# Designing a minibinder for a hemerythrin-like protein

The target is a hemerythrin-like domain-containing protein from Gammaproteobacteria.

Target sequence: MNPLIQRLNLEHKRLARLLDLLQRLVDRFGEGNEPDFELLCEMLEYMEFYADQVHHKTEDLIFERLLALDVEKRDVLDTLMHQHRQISQINRRFRRSLEGIVNEEVLRREEVEIQGRELIAALRQHMDLEEREAFPVALDCLADADWAAIEDAAPDASDPVFVVPDTARFLNLYRELGHQADPSAGA

Starting binder sequence: SEYFRISRESARQLFRYLIRRLKYQLDSGIIDEEEAEEEFERFAERFSDYLSREELRRIYREIMSAR

In silico complex, binder last:
Amino acid sequence: MNPLIQRLNLEHKRLARLLDLLQRLVDRFGEGNEPDFELLCEMLEYMEFYADQVHHKTEDLIFERLLALDVEKRDVLDTLMHQHRQISQINRRFRRSLEGIVNEEVLRREEVEIQGRELIAALRQHMDLEEREAFPVALDCLADADWAAIEDAAPDASDPVFVVPDTARFLNLYRELGHQADPSAGA
Amino acid sequence: SEYFRISRESARQLFRYLIRRLKYQLDSGIIDEEEAEEEFERFAERFSDYLSREELRRIYREIMSAR
């Protein structure tokens, strides 16, 4: 297994745990309760800062190389890269909705719930498609030189929750999810 | 005007988040101290119906002085 694919699969497991937590916060919102807004906003910032800017950009380099090699999975690869843009747009809309609550520009409670559920569904379906259809093709078709070039071009920021904790930005998210990673095994 | 109204505690949570993000931008060199103060003023006006100016400034100082 290529180390980059191993990292991306691990990151999918971390994102799945994040989405489970997001689901619980959105469910409480739908029940008429107020979620921990600081935690919720941290989650959406992590989604933009790491999932979109690091994880998905690394994946796009892989997919672009596969497209350049003219592999048989072109339609799936195009779909996956489009989904990265869709997820980014959904996340940014949700962030703006939450940050706008105090300006009385806030959407109705059900609209916030819809945006949260849309993000969860989009990212879950997306990760499943990548793992089933794209990662196996990348392992079969990319040579060592391709992997080296991708790693050289990929963003080099460390995960600010699960690897090099940035508790100034992500204290609450780290406490909920990042602390459960074994520091002696993965820190 | 009657879409969603958050509690005072939720407003405090949102304000704390915004200031922590601001500190990250300052520490990373994305903005300078003058820009950080300008953003604080903009945030403080938005939250004025929820929290007193004194409390908003206290939260700002607490977060901006943290390590």

All structures and outcomes are computed rather than measured, with each change judged from a predicted interface.

## Trial 1

What happens when the starting binder receives Ile6→His and Ser7→Lys?

The pair is predicted to be very harmful, so the starting design remains the current lead. Ile6, in the binder's N-terminal loop, rests against target Phe37 and Ile101, while Ser7 hydrogen-bonds to target Glu34. The variant cannot be placed reliably, but polar histidine may suit that hydrophobic patch poorly.

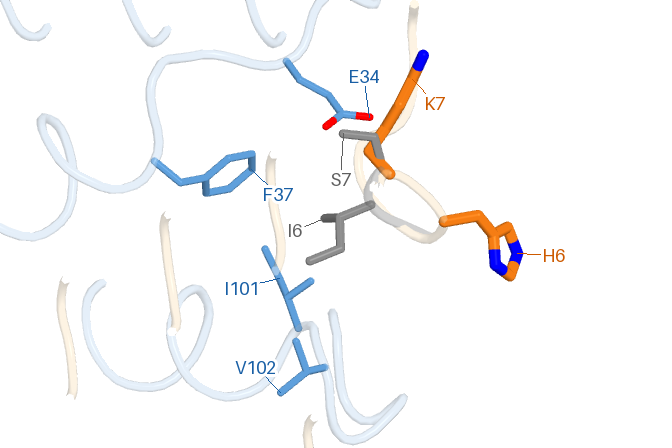
Ile6→His and Ser7→Lys overlaid on the earlier pose near target Glu34, Phe37 and Ile101, with old side chains gray, new ones orange and target residues blue. In every panel, a dashed line is a polar contact in that particular model; some don't hold up in repeat predictions, and the text doesn't count them.

## Trial 2

How does the binder fare with Tyr3→Pro and Gln25→Lys?

It ranks higher and becomes the current lead. In the loop, Tyr3 lies against target Val106 and Arg108, and proline keeps only the Val106 contact. Position 25, in the first helix, has no lasting target contact either way. These contacts do not explain the gain.

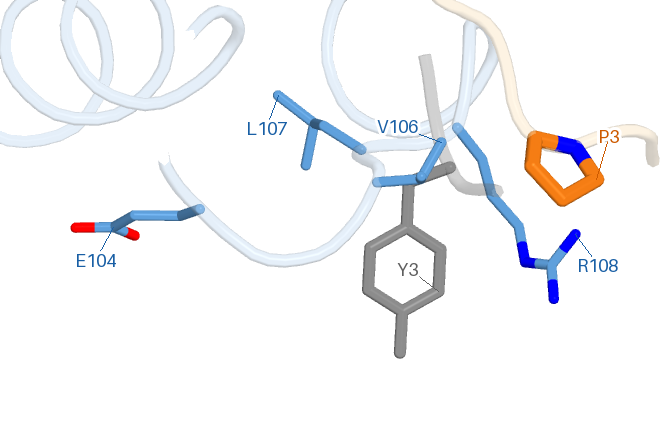
Tyr3→Pro beside target Val106 and Arg108.

## Trial 3

What follows from Arg20→Phe and Tyr24→Asn in the first helix?

The variant is predicted to bind far more weakly. Phenylalanine trades Arg20's salt bridge with target Glu38 for contact with target Ala168, while Asn24 still meets target Arg169. Binder Tyr17 also loses contacts, including its hydrogen bond to target Glu45. Removing a positive charge from this acidic surface is a plausible cause, though neither replacement is tested alone.

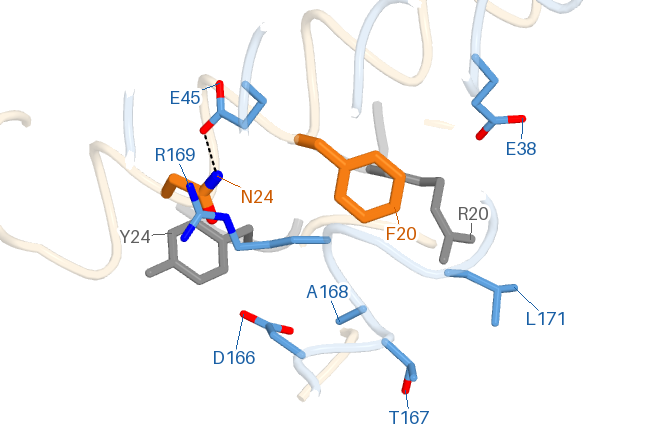
Arg20→Phe and Tyr24→Asn near target Glu38, Ala168 and Arg169.

## Trial 4

How do Tyr17→Phe and Arg46→Lys compare with the current lead?

They are predicted to be harmless, but are not kept. Without the hydroxyl, position 17 loses hydrogen bonds to target Glu45 and Arg95, yet its ring stays against target Glu38, Cys41 and Glu42. In the second helix, Lys46 preserves contact with target Asn103. The ring at 17 may therefore matter more than its hydroxyl.

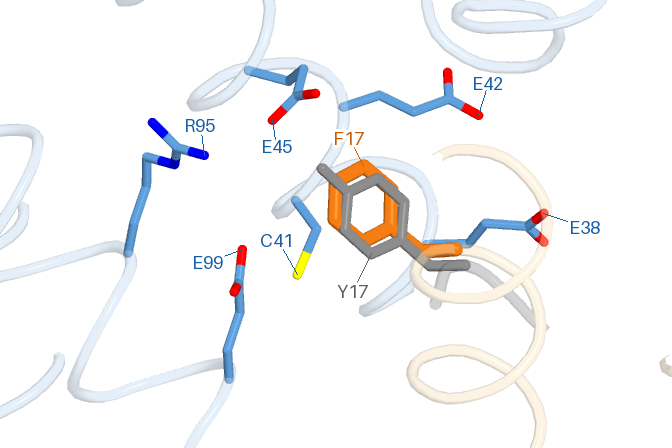
Tyr17→Phe among target Glu38, Cys41, Glu42, Glu45 and Arg95.

## Trial 5

What is the effect of Phe4→Gln with Arg21→Ala?

Together they are expected to reduce affinity. Phe4 nestles among target Phe29, Leu107, Arg108 and Arg109, whereas glutamine reaches only Arg109, adding a backbone hydrogen bond there. Ala21 gives up a salt bridge to target Glu45, although it also removes a positive charge near two target arginines. Lost aromatic packing, the lost bridge or both could be responsible.

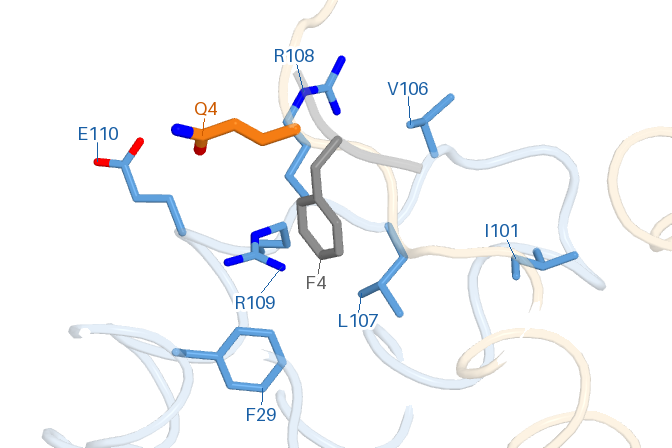
Phe4→Gln near target Phe29, Leu107, Arg108 and Arg109.

## Trial 6

Where does a binder with Ser10→Asn, Arg16→Pro, Leu18→Ala and Glu45→Tyr rank?

It ranks far lower than the current lead. Asn10 adds hydrogen bonds to the target backbone at Pro35 and Phe37, Ala18 meets target Val102, and Tyr45 grazes target Glu104. However, binder Gln13 and Tyr17 each lose a hydrogen bond, and position 16 no longer brushes target Glu38. Proline lacks a backbone NH and may distort the first helix, though its effect is not isolated.

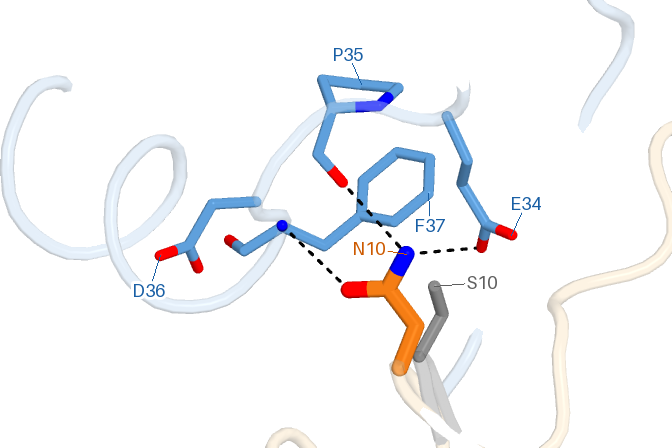
Ser10→Asn beside target Glu34, Pro35 and Phe37.

## Trial 7

What do Ser1→Asn, Leu18→Gln, Arg20→Asn and Arg46→Lys do together?

Weaker binding is predicted. Asn1 loses serine's hydrogen bonds to target Arg108 and Glu110, and the short, neutral Asn20 cannot form the salt bridge to target Glu38. Contacts at binder positions 18 and 46 change little, making positions 1 and 20 the likelier causes.

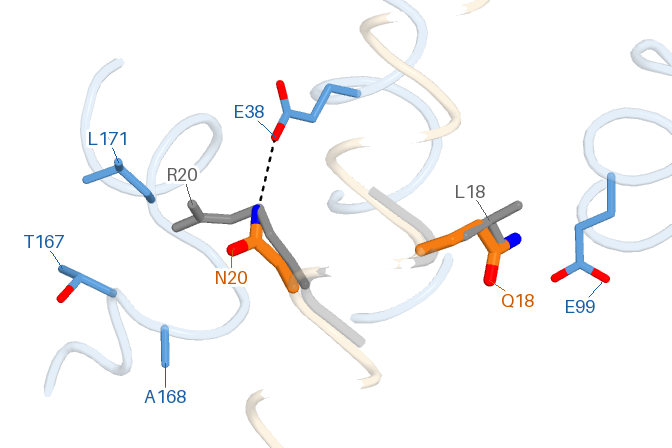
Arg20→Asn and Leu18→Gln near target Glu38 and Glu99.

## Trial 8

What results from combining Phe4→Tyr, Arg5→Gln, Ser10→Gly and Tyr24→Trp?

This design is predicted to bind more tightly and becomes the current lead. Tyr4 stays against target Phe29 and Arg109 and now also reaches Phe37 and Ile101, with a hydrogen bond to target Glu34 and a backbone one to target Leu107. Gly10 gives up serine's hydrogen bond to that glutamate, Gln5 still only skims it, and Trp24 retains contact with target Arg169. Tyrosine's broader contacts may explain the gain, but the four replacements share the result.

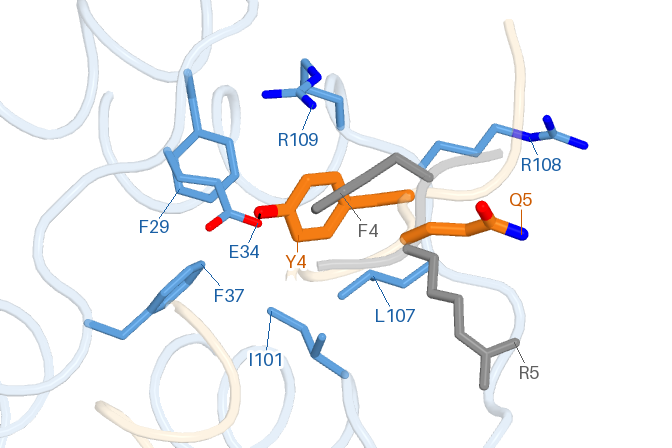
Phe4→Tyr and Arg5→Gln near target Phe29, Glu34, Phe37 and Ile101.

## Trial 9

How does the current lead respond to Glu2→Ala, Gln5→Asn, Ser7→Leu and Phe47→Gly?

The set is predicted to be harmful. Binder positions 2 and 5 remain marginal, while Leu7 keeps the backbone hydrogen bond to target Glu34 but loses the side-chain one. Gly47 scarcely reaches target Val102, which phenylalanine covered, and binder Tyr50 and Tyr4 lose packing too. Stripping a large hydrophobic side chain from the second helix may cost more than new contacts from binder Leu14, Phe15 and Leu18 return.

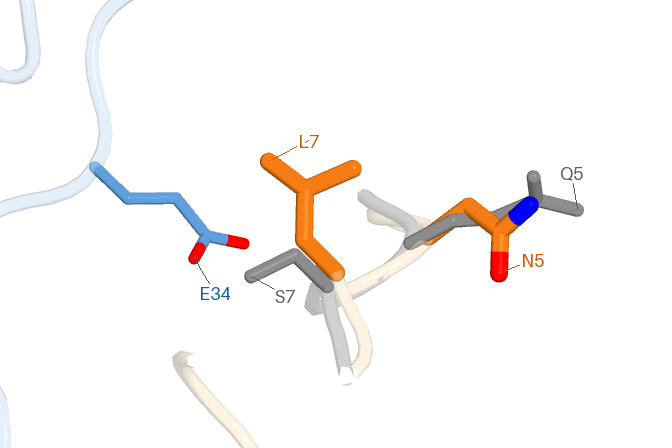
Ser7→Leu and Gln5→Asn beside target Glu34.

## Trial 10

What comes of Asp49→Arg and Glu62→Asp?

The ranking is about the same, and the current lead stays. Arg49, in a binder loop, forms a salt bridge with target Glu104 where aspartate had no steady partner. Position 62, in the third helix, remains outside the interface. The bridge may be too exposed to water to add much.

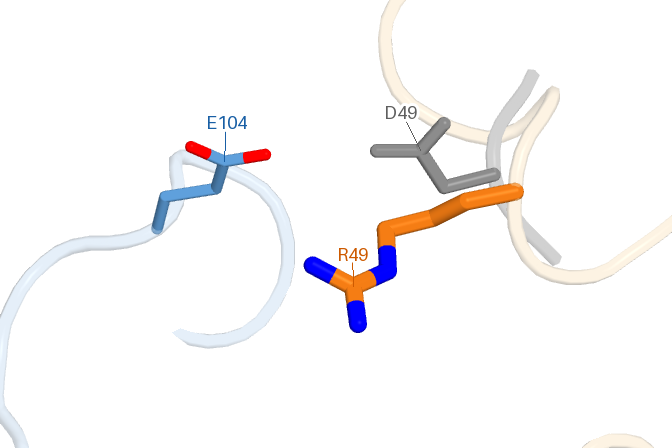
Asp49→Arg beside target Glu104.

## Trial 11

What if Asp49→Arg is paired with Arg42→Gly instead?

Predicted affinity is essentially unchanged, and neither replacement is kept. The bridge to target Glu104 reappears, while binder position 42 has no consistent target contact before or after. Both trials with Arg49 suggest that an extra salt bridge need not improve a design.

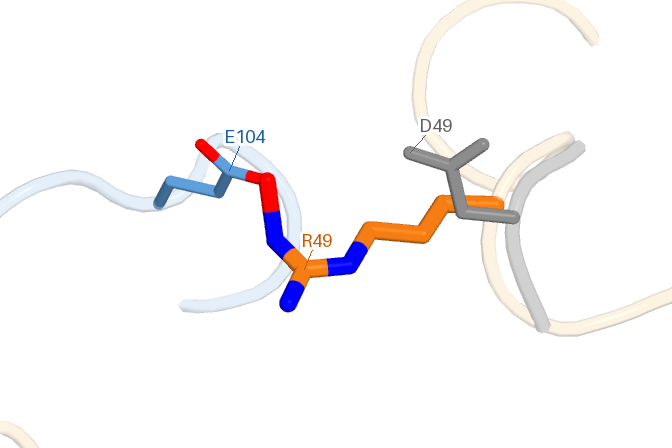
Asp49→Arg with target Glu104.

## Trial 12

How do Gln5→Asp, Gly10→Ile, Arg21→Asp and Phe47→Met affect the design?

They are expected to reduce affinity sharply. In the current lead, Arg21 pairs with target Glu99, Phe47 covers target Val102, and Gln5 and Gly10 lightly touch target Glu34. No dependable arrangement emerges for the variant, so explanations are tentative: the aspartates may repel target glutamates, and isoleucine may crowd position 10.

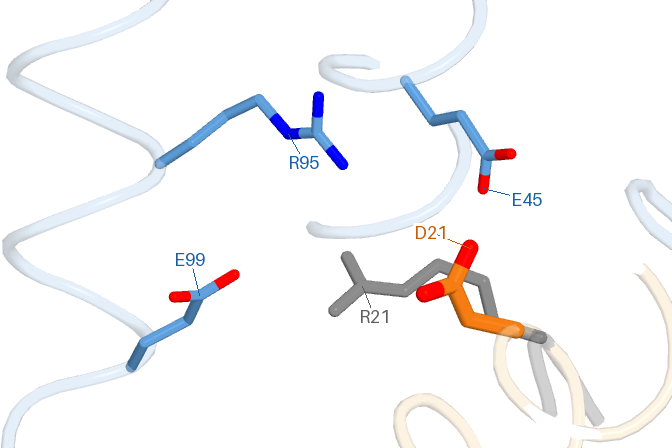
Arg21→Asp near target Glu45, Arg95 and Glu99.

## Trial 13

Where do Glu2→Arg, Ser7→Leu, Gly10→Pro and Gln13→Tyr leave the binder?

It ranks far lower, and its placement is too uncertain to assign contacts. Beforehand, Ser7 hydrogen-bonds to target Glu34 and Gln13 to the backbone of target Phe37. Disturbing those bonds, putting proline in the first helix, or bringing Arg2 near target Arg108 and Arg109 could each contribute.

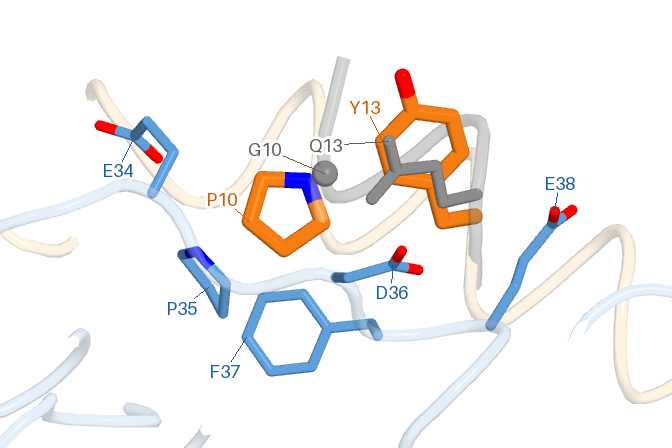
Gln13→Tyr and Gly10→Pro near target Glu34, Phe37 and Glu38.

## Trial 14

What happens with Glu2→Leu, Tyr4→Phe, Leu18→His and Arg20→Leu?

This variant is predicted to bind more weakly. Phe4 loses tyrosine's hydrogen bond to target Glu34. Leu20 forfeits salt bridges to target Glu38 and Glu42, plus hydrogen bonds to the target backbone at Ala168 and Arg169. Leu2 stays peripheral and His18 settles against target Glu99, so the lost polar interactions seem the likeliest explanation.

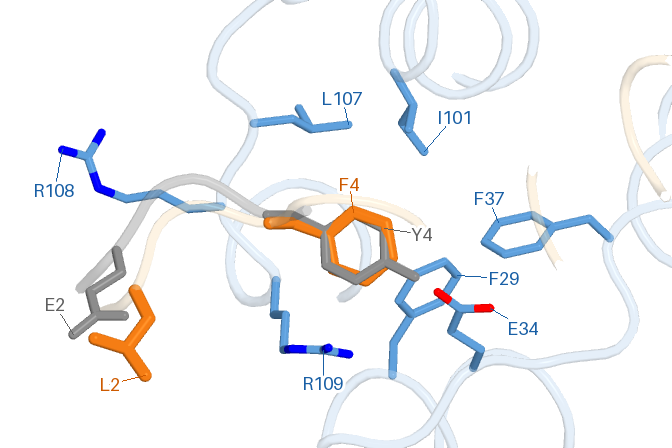
Tyr4→Phe and Glu2→Leu near target Phe29, Glu34, Arg108 and Arg109.

## Trial 15

How does the pair Ser7→Arg and Tyr50→Ile fare?

It is predicted to be harmless, leaving the current lead in place. Arg7 loses serine's side-chain hydrogen bond to target Glu34, but keeps the backbone one and adds another to the backbone of target Gly32. Ile50 has less contact with target Val102 than tyrosine does. Neither original side chain appears essential, which hints that His6 matters more than Lys7 in trial 1.

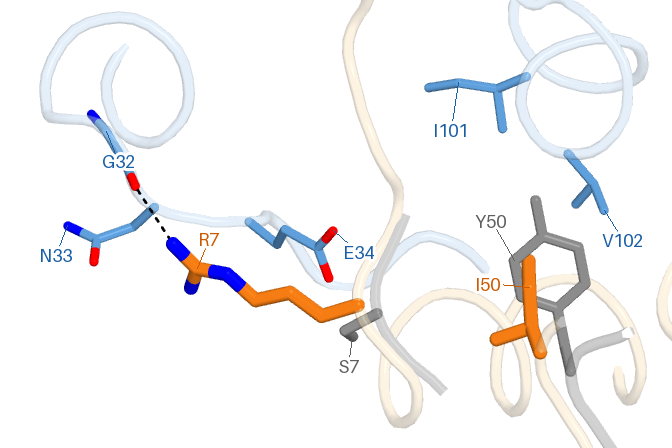
Ser7→Arg and Tyr50→Ile near target Gly32, Glu34 and Val102.

## The overall best design

The design from trial 8 ranks far higher than the start and has a confidently predicted interface. It carries Tyr3→Pro, Phe4→Tyr, Arg5→Gln, Ser10→Gly, Tyr24→Trp and Gln25→Lys.

Final binder sequence: SEPYQISREGARQLFRYLIRRLKWKLDSGIIDEEEAEEEFERFAERFSDYLSREELRRIYREIMSAR

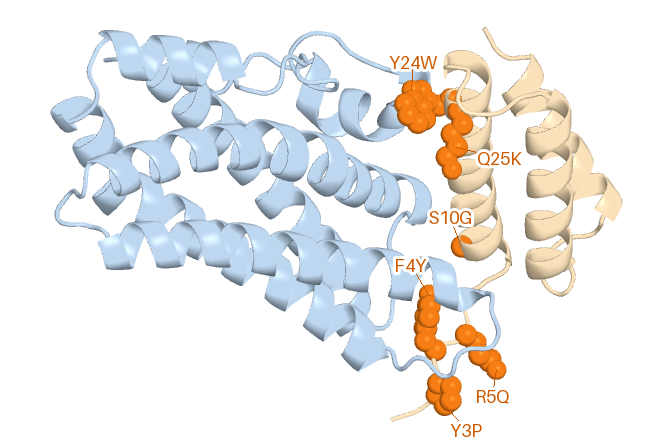
The final complex, with the target pale blue, the binder pale orange and side chains that differ from the start as orange spheres.

## What this target wants from a binder

Because replacements come in groups, preferences at single positions are inferences. In the N-terminal loop, the predictions favor an aromatic residue at 4, especially tyrosine, which bonds to target Glu34, and hydrophobic Ile6 against target Phe37 and Ile101.

Along the first helix, they favor a small residue at 10, hydrogen-bonding Gln13, an aromatic ring at 17, and arginines at 16, 20 and 21 facing target glutamates. Every variant that replaces Arg20 ranks lower. Aromatic residues at 24 and 47, against target Arg169 and Val102 respectively, round out the interface, while binder positions 7, 46, 49 and 50 tolerate some change.

The predictions argue against proline in the first helix, larger residues at 10, neutral or acidic replacements for Arg20 and Arg21, and loss of hydrophobic packing at 4, 6 or 47.